# Side-chain preferences of a minibinder against an Asgard gamma carbonic anhydrase family protein

The target, a gamma carbonic anhydrase family protein from the Asgard group, had the sequence: MPLIELKGKKPKIHETAYVSELATLIGDVEIGANSSIWPGCIIRGDFARVEIGEFSHIQDSVLIHAHMANTPTNIGNYVTIESCCAIYGCLISDYTIVGTGSILFDGVTIGETVLVAPNTLVTSGQVVGARVFIQGAPAATLRKLSMEEIEQNRDRAERYSEVFEKLGRWLPREKK

The starting design was a helical minibinder of 65 residues: DESFYEVMQEVRQARKSRNPEDIREMIAKLEKLAAKVEDEVEKELLEEKAEYLKELLPEVERENQ

The two are predicted to dock like this:
């Protein structure tokens, strides 16, 4: 059973969202409309709430672990979290793409339309402005995004939503 | 002394409340903070959130009439 109740809180999944049967969601987790949670994800809202907005896509083997009180994780709308990322108690604003294998620690704030390069480490409490490209361990802002890159971030989330709509996977499926 | 993360969480709560007074109070707080902070990235984000809430406020006021 991929949806686990803990302390009277059970994951709340919008009817149009897709949650893989191979994902594990625990406790106070909310998934908004037209969002997708891919195989191997572990999303834990056991100590603090995890909220994921609309049209957001959490790709394979992502860990979201709000394990400390008063450190909720909030992921906005049209956000893509690429495979194998680890996300702890942080705010990720709309249209941001978090590249494969990145780690975002507690208290991090990521502005809108940010491109986080693969294998980036964003350290506790770091504040990242909008419309920038960041990379490294620890993360640093390399440059502002071009208008083409900004458009690409938006198109990516929209394209994923279209694909899932066409595949008819907007609701969790009962096991056979 | 609130962290930047904590202020942004307050912004989210004010928006979700759909309460005009909460939103007006948050706008005032954001503008006050933006005037004080030295970090340009933080200042820009605070100002963007204040502007976003100002744009939202008329809709929320109409809902509460």

The site lay mostly on target loops. Binder helix 1 covered a patch around target P72, L91 and G107 and reached toward N74 and E51, while helix 3 ran past target V127, G129 and R131.

All structures and effects described here came from computational prediction, and none was measured. Each mutant was compared with the parent sequence, meaning the best design at that point. Mutations always refer to the binder.

## Contacts along helices 1 and 3

Carrying Y5A+L45K, the binder was predicted to attach less firmly. Y5 had rested against target T71, C90, L91 and G107 and hydrogen-bonded to the P72 backbone, while L45 lay on target G129. The mutant could not be placed reliably. Removing the ring and charging a nonpolar contact were both plausible causes.

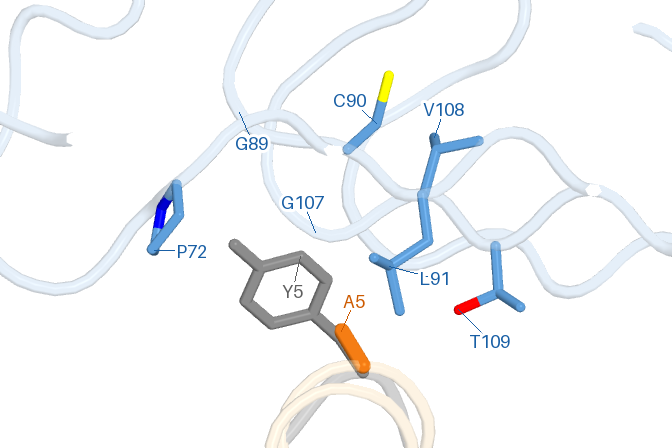
Y5A laid onto the earlier pose near target P72, L91 and G107, with the old side chain gray, the new one orange and target residues blue. Each close-up shows one of several predicted models, with close polar atoms joined by dashes; the text goes by what most predictions agree on, which may be fewer bonds.

E42V seemed inconsequential for predicted binding and was not retained. Valine touched target V127 as glutamate had, suggesting that this contact did not require the carboxylate.

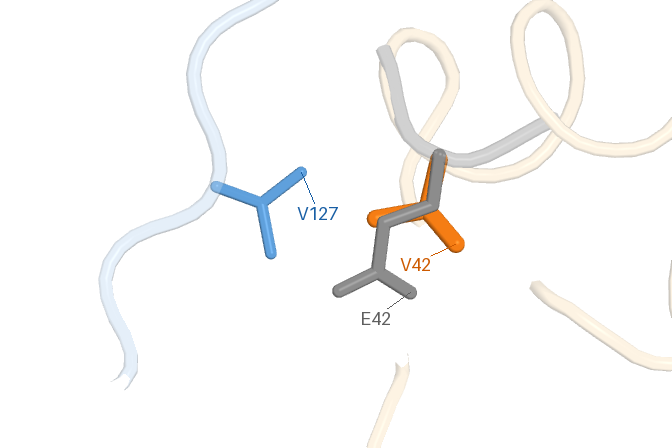
E42V beside target V127.

Modelled binding strength for F4Y+R12Q was lower than for the parent sequence, and no dependable pose emerged. F4 had lain against target T109 and V127, where an added hydroxyl may have fitted poorly. R12 had hydrogen-bonded to target N74 and formed a salt bridge with E51, which glutamine could not reproduce.

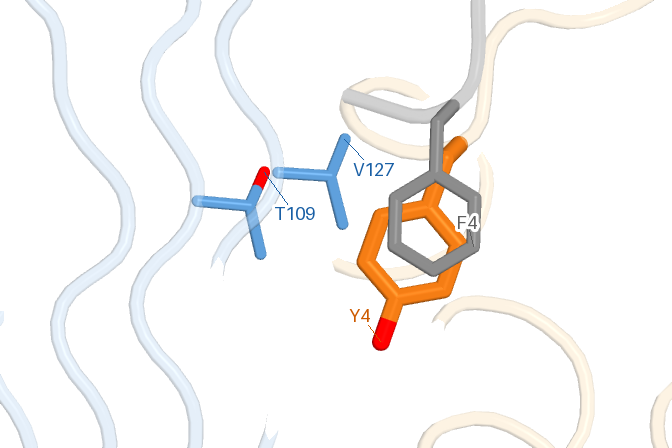
F4Y beside target T109 and V127.

For Q9M+E48L, the predicted outcome was a loss of affinity. Q9 had hydrogen-bonded to target N74 and touched L91, and E48 had paired with target R131. Neither nonpolar replacement could keep those polar interactions, but the mutant's placement was too uncertain to show which mattered.

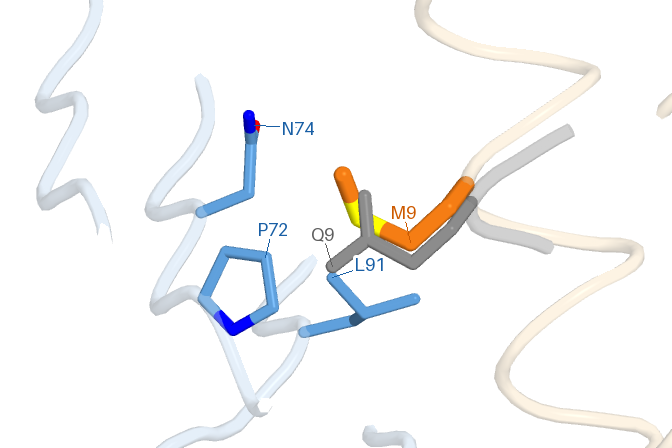
Q9M with target P72, N74 and L91.

With Y5Q+Q9Y, the binder was expected to hold less firmly, and its position was again unresolved. The exchange moved the ring one turn along helix 1, probably leaving the patch at target C90 and G107 poorly covered and putting bulk where Q9 had met N74.

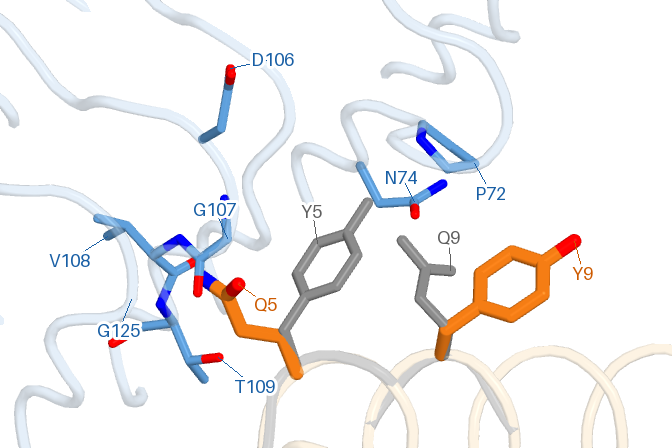
Y5Q+Q9Y laid onto the earlier pose near target P72, N74 and G107.

F4Y+E44R appeared unfavorable to modelled binding and gave no reliable complex. Arginine replaced a salt bridge to target R131 with potential repulsion. F4Y had now appeared in both this mutant and F4Y+R12Q, which made the hydroxyl suspect, although it was never tested alone.

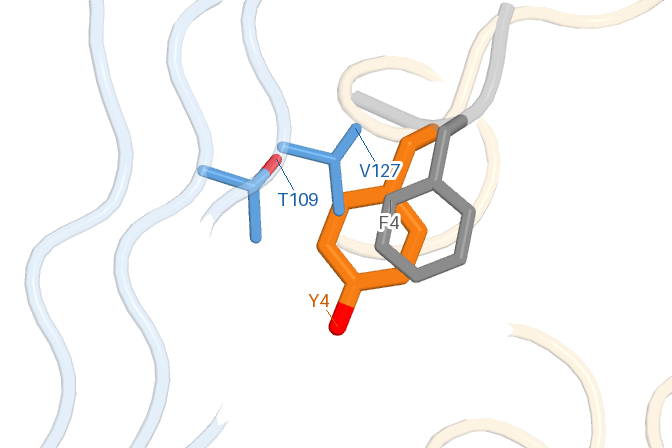
F4Y laid onto the earlier pose beside target T109 and V127.

Predicted binding strength for Y5V+E42L+E48D fell below that of the parent sequence, with no settled pose. Valine probably covered less of the target L91 patch than Y5, and aspartate had less reach toward target R131. E42L seemed a less likely cause, since valine had been tolerated there.

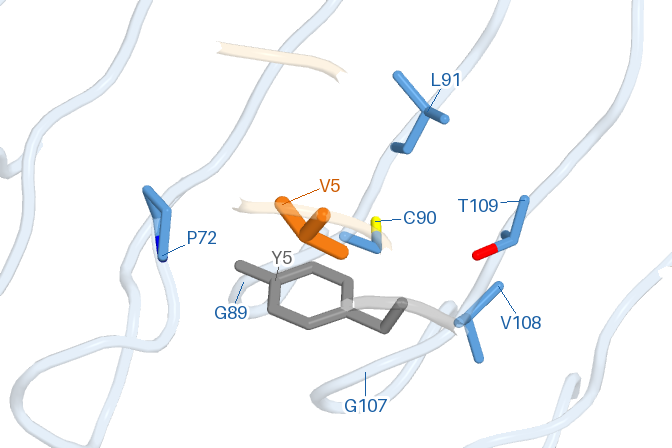
Y5V among target P72, C90, L91 and G107.

## The aromatic patch and the R131 edge

For Y5F, the prediction was a gain of affinity, and this mutant became the parent sequence. The hydrogen bond to the target P72 backbone disappeared, but the ring kept its other contacts and packed against P72 and G89. Binder Q9 also reached target P72, and binder V41 reached target V127. Packing of the ring apparently mattered more than the hydroxyl.

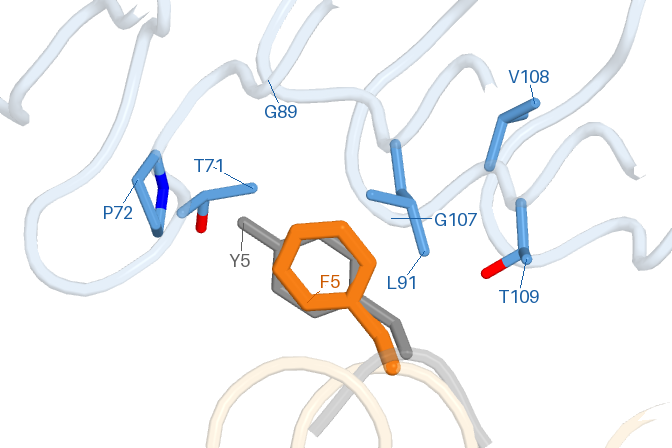
Y5F among target T71, P72, G89, L91 and G107.

Carrying F5W, the binder was predicted to attach much less firmly, and it could not be positioned with confidence. The larger indole presumably did not fit between target P72, L91 and G107, where phenylalanine had sat.

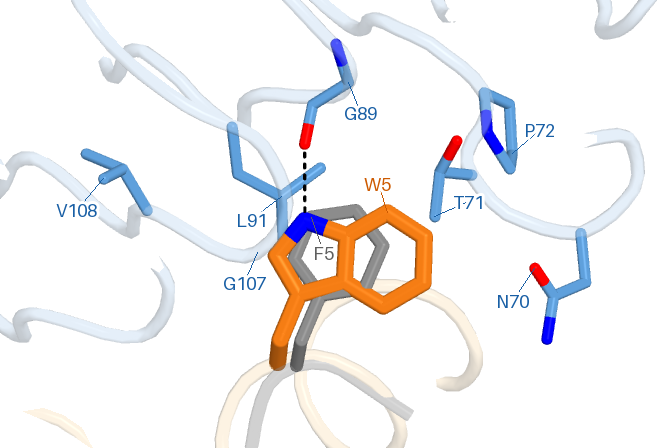
F5W among target T71, P72, L91 and G107.

E42Q+E48W+K49F seemed strongly unfavorable to computed binding, leaving no trustworthy pose. E42 had touched target V127, E48 had paired with R131, and K49 had only grazed S93. The new rings removed the salt bridge and may have crowded this edge, but their effects could not be separated.

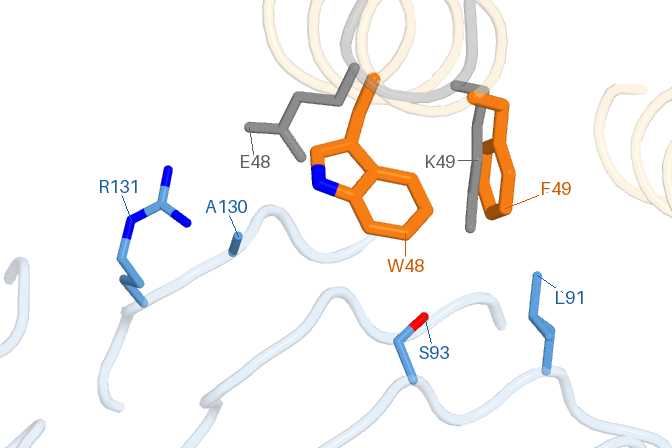
E48W+K49F near target L91, S93, A130 and R131.

## The charged rim and the helix 1 face

Predicted binding strength for R12E+Y52R was much higher than for the parent sequence, and both mutations were carried forward. E12 gave up the salt bridge to target E51 and the hydrogen bond to N74, instead lying against N74 and L91. R52 formed a salt bridge with target E112, despite nearby R131, whereas Y52 had made no lasting contact. Binder R15 also paired with target D94, and Q9 bonded to the target P72 backbone, although M8 left target L91. The new charge pairs may have explained the gain, but neither mutation was isolated.

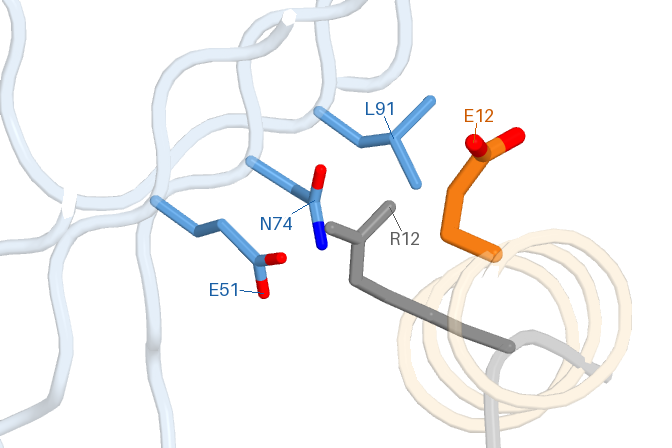
R12E with target E51, N74 and L91.

For the reversion F5Y, the predicted outcome was a loss of affinity. Tyrosine hydrogen-bonded to the target backbone at P72, G89, C90 and L91, yet binder Q9 lost its bond to target P72 and binder R15 its bridge to target D94. Accommodating the hydroxyl may have disturbed the rest of helix 1.

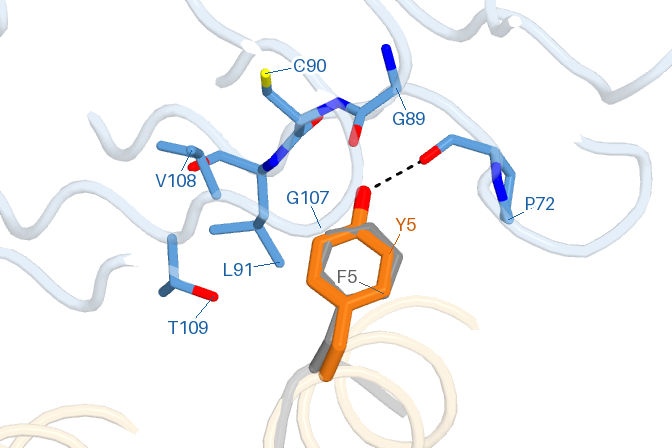
F5Y among target P72, G89, C90 and L91.

With E10Q+A28P, the binder was expected to attach more firmly, and both mutations were kept. Neither position, in helices 1 and 2 respectively, touched the target consistently before or after. Binder Q9 gained packing on target N74, while F5 lost target G89 and V108. These contacts did not explain the improvement.

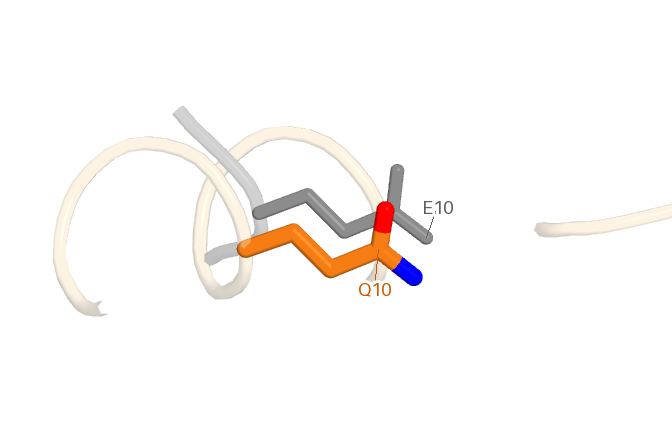
E10Q, with no target residue close enough to be drawn.

## Position 9 and the helix 3 face

Q9I+E44D+E48L appeared favorable to predicted binding and became the parent sequence. I9 traded hydrogen bonds to target P72 and N74 for packing against P72 and L91, and binder F5 regained target P72, L91 and V108. L48 lost the bridge to target R131, but lay against E112, whose charge had probably repelled E48. Position 44 had no stable contact before or after. Better packing and less repulsion could both have contributed. E48L had fared differently alongside Q9M, so its effect may have depended on the accompanying residues.

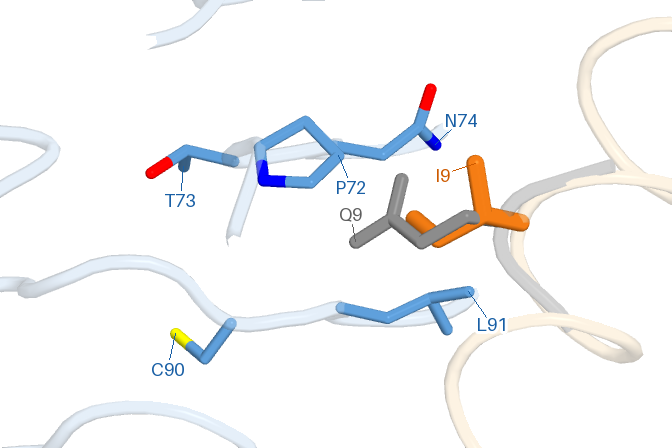
Q9I with target P72, N74 and L91.

Modelled binding strength for L48K+R52L was far below that of the parent sequence. The binder adopted a different pose, in which K48 met target Q59 and E82 and L52 touched target D60. Both positions had previously engaged target E112, and losing those contacts may have released helix 3.

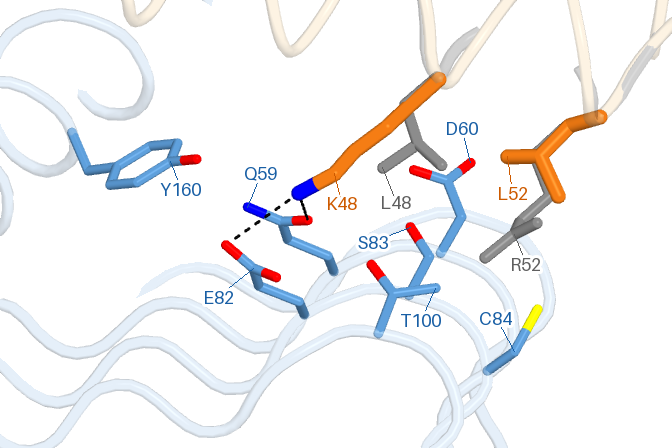
L48K+R52L near target Q59, D60 and E82, with the old binder laid onto the new pose.

For L46R+R52N, the prediction was a large loss of affinity, with no credible placement. L46 had made no regular target contact, while short, neutral asparagine could not maintain the bridge from position 52 to target E112. This again pointed to R52, although L46R might also have disturbed the binder's fold.

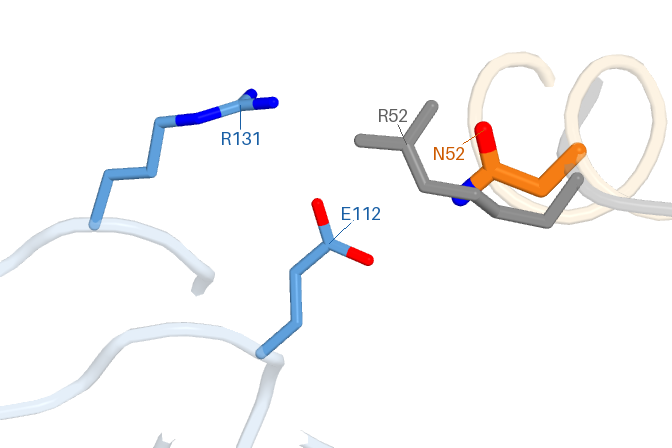
R52N laid onto the earlier pose near target E112 and R131.

Carrying E42K, the binder was predicted to attach about as firmly as before, and the parent sequence was retained. Lysine still touched target V127, consistent with a contact that was indifferent to charge.

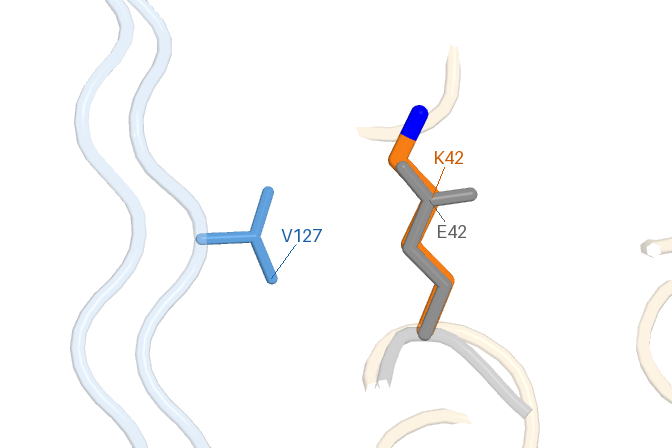
E42K beside target V127.

## The interface as a whole

The best design carried Y5F+Q9I+E10Q+R12E+A28P+E44D+E48L+Y52R. It had a confidently modelled interface and was predicted to bind far more strongly than the starting design.

Its sequence was: DESFFEVMIQVEQARKSRNPEDIREMIPKLEKLAAKVEDEVEKDLLELKAERLKELLPEVERENQ

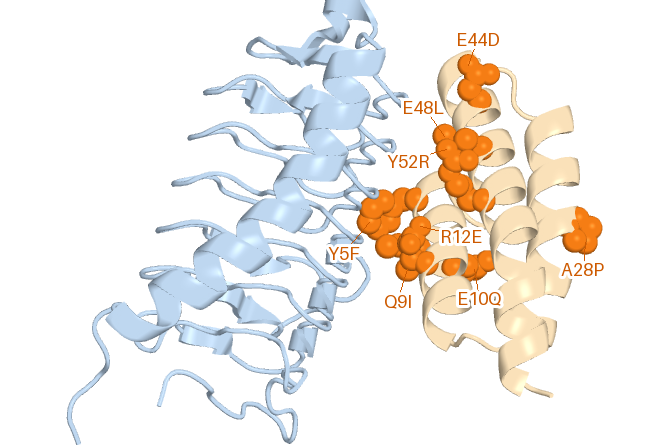
The final complex, with the target pale blue, the binder pale orange and side chains that differ from the start as orange spheres.

The predictions favored a nonpolar center on helix 1, with F5 and I9 covering target P72 and L91, and F4 against target T109 and V127. Phenylalanine at position 5 was the best-supported preference, since tyrosine and tryptophan each did worse in direct comparisons. On helix 3, V41 and L45 extended the packing to target V127 and G129, while position 42 accepted glutamate, valine or lysine.

Around this center, the favored design set positive side chains against target acids, pairing R15 with D94, K16 with E30 and R52 with E112. Binder E12 lay on target N74, L48 on target E112, and K49 hydrogen-bonded to target S93. The original salt bridges to target R131 were dispensable in this setting.

The predictions argued against enlarging the ring at position 5 or adding a hydroxyl to it. On the weaker evidence of combined mutations, they also disfavored removing that ring, tyrosine at position 4, aromatic bulk at positions 48 and 49, and replacing R52 with a neutral residue.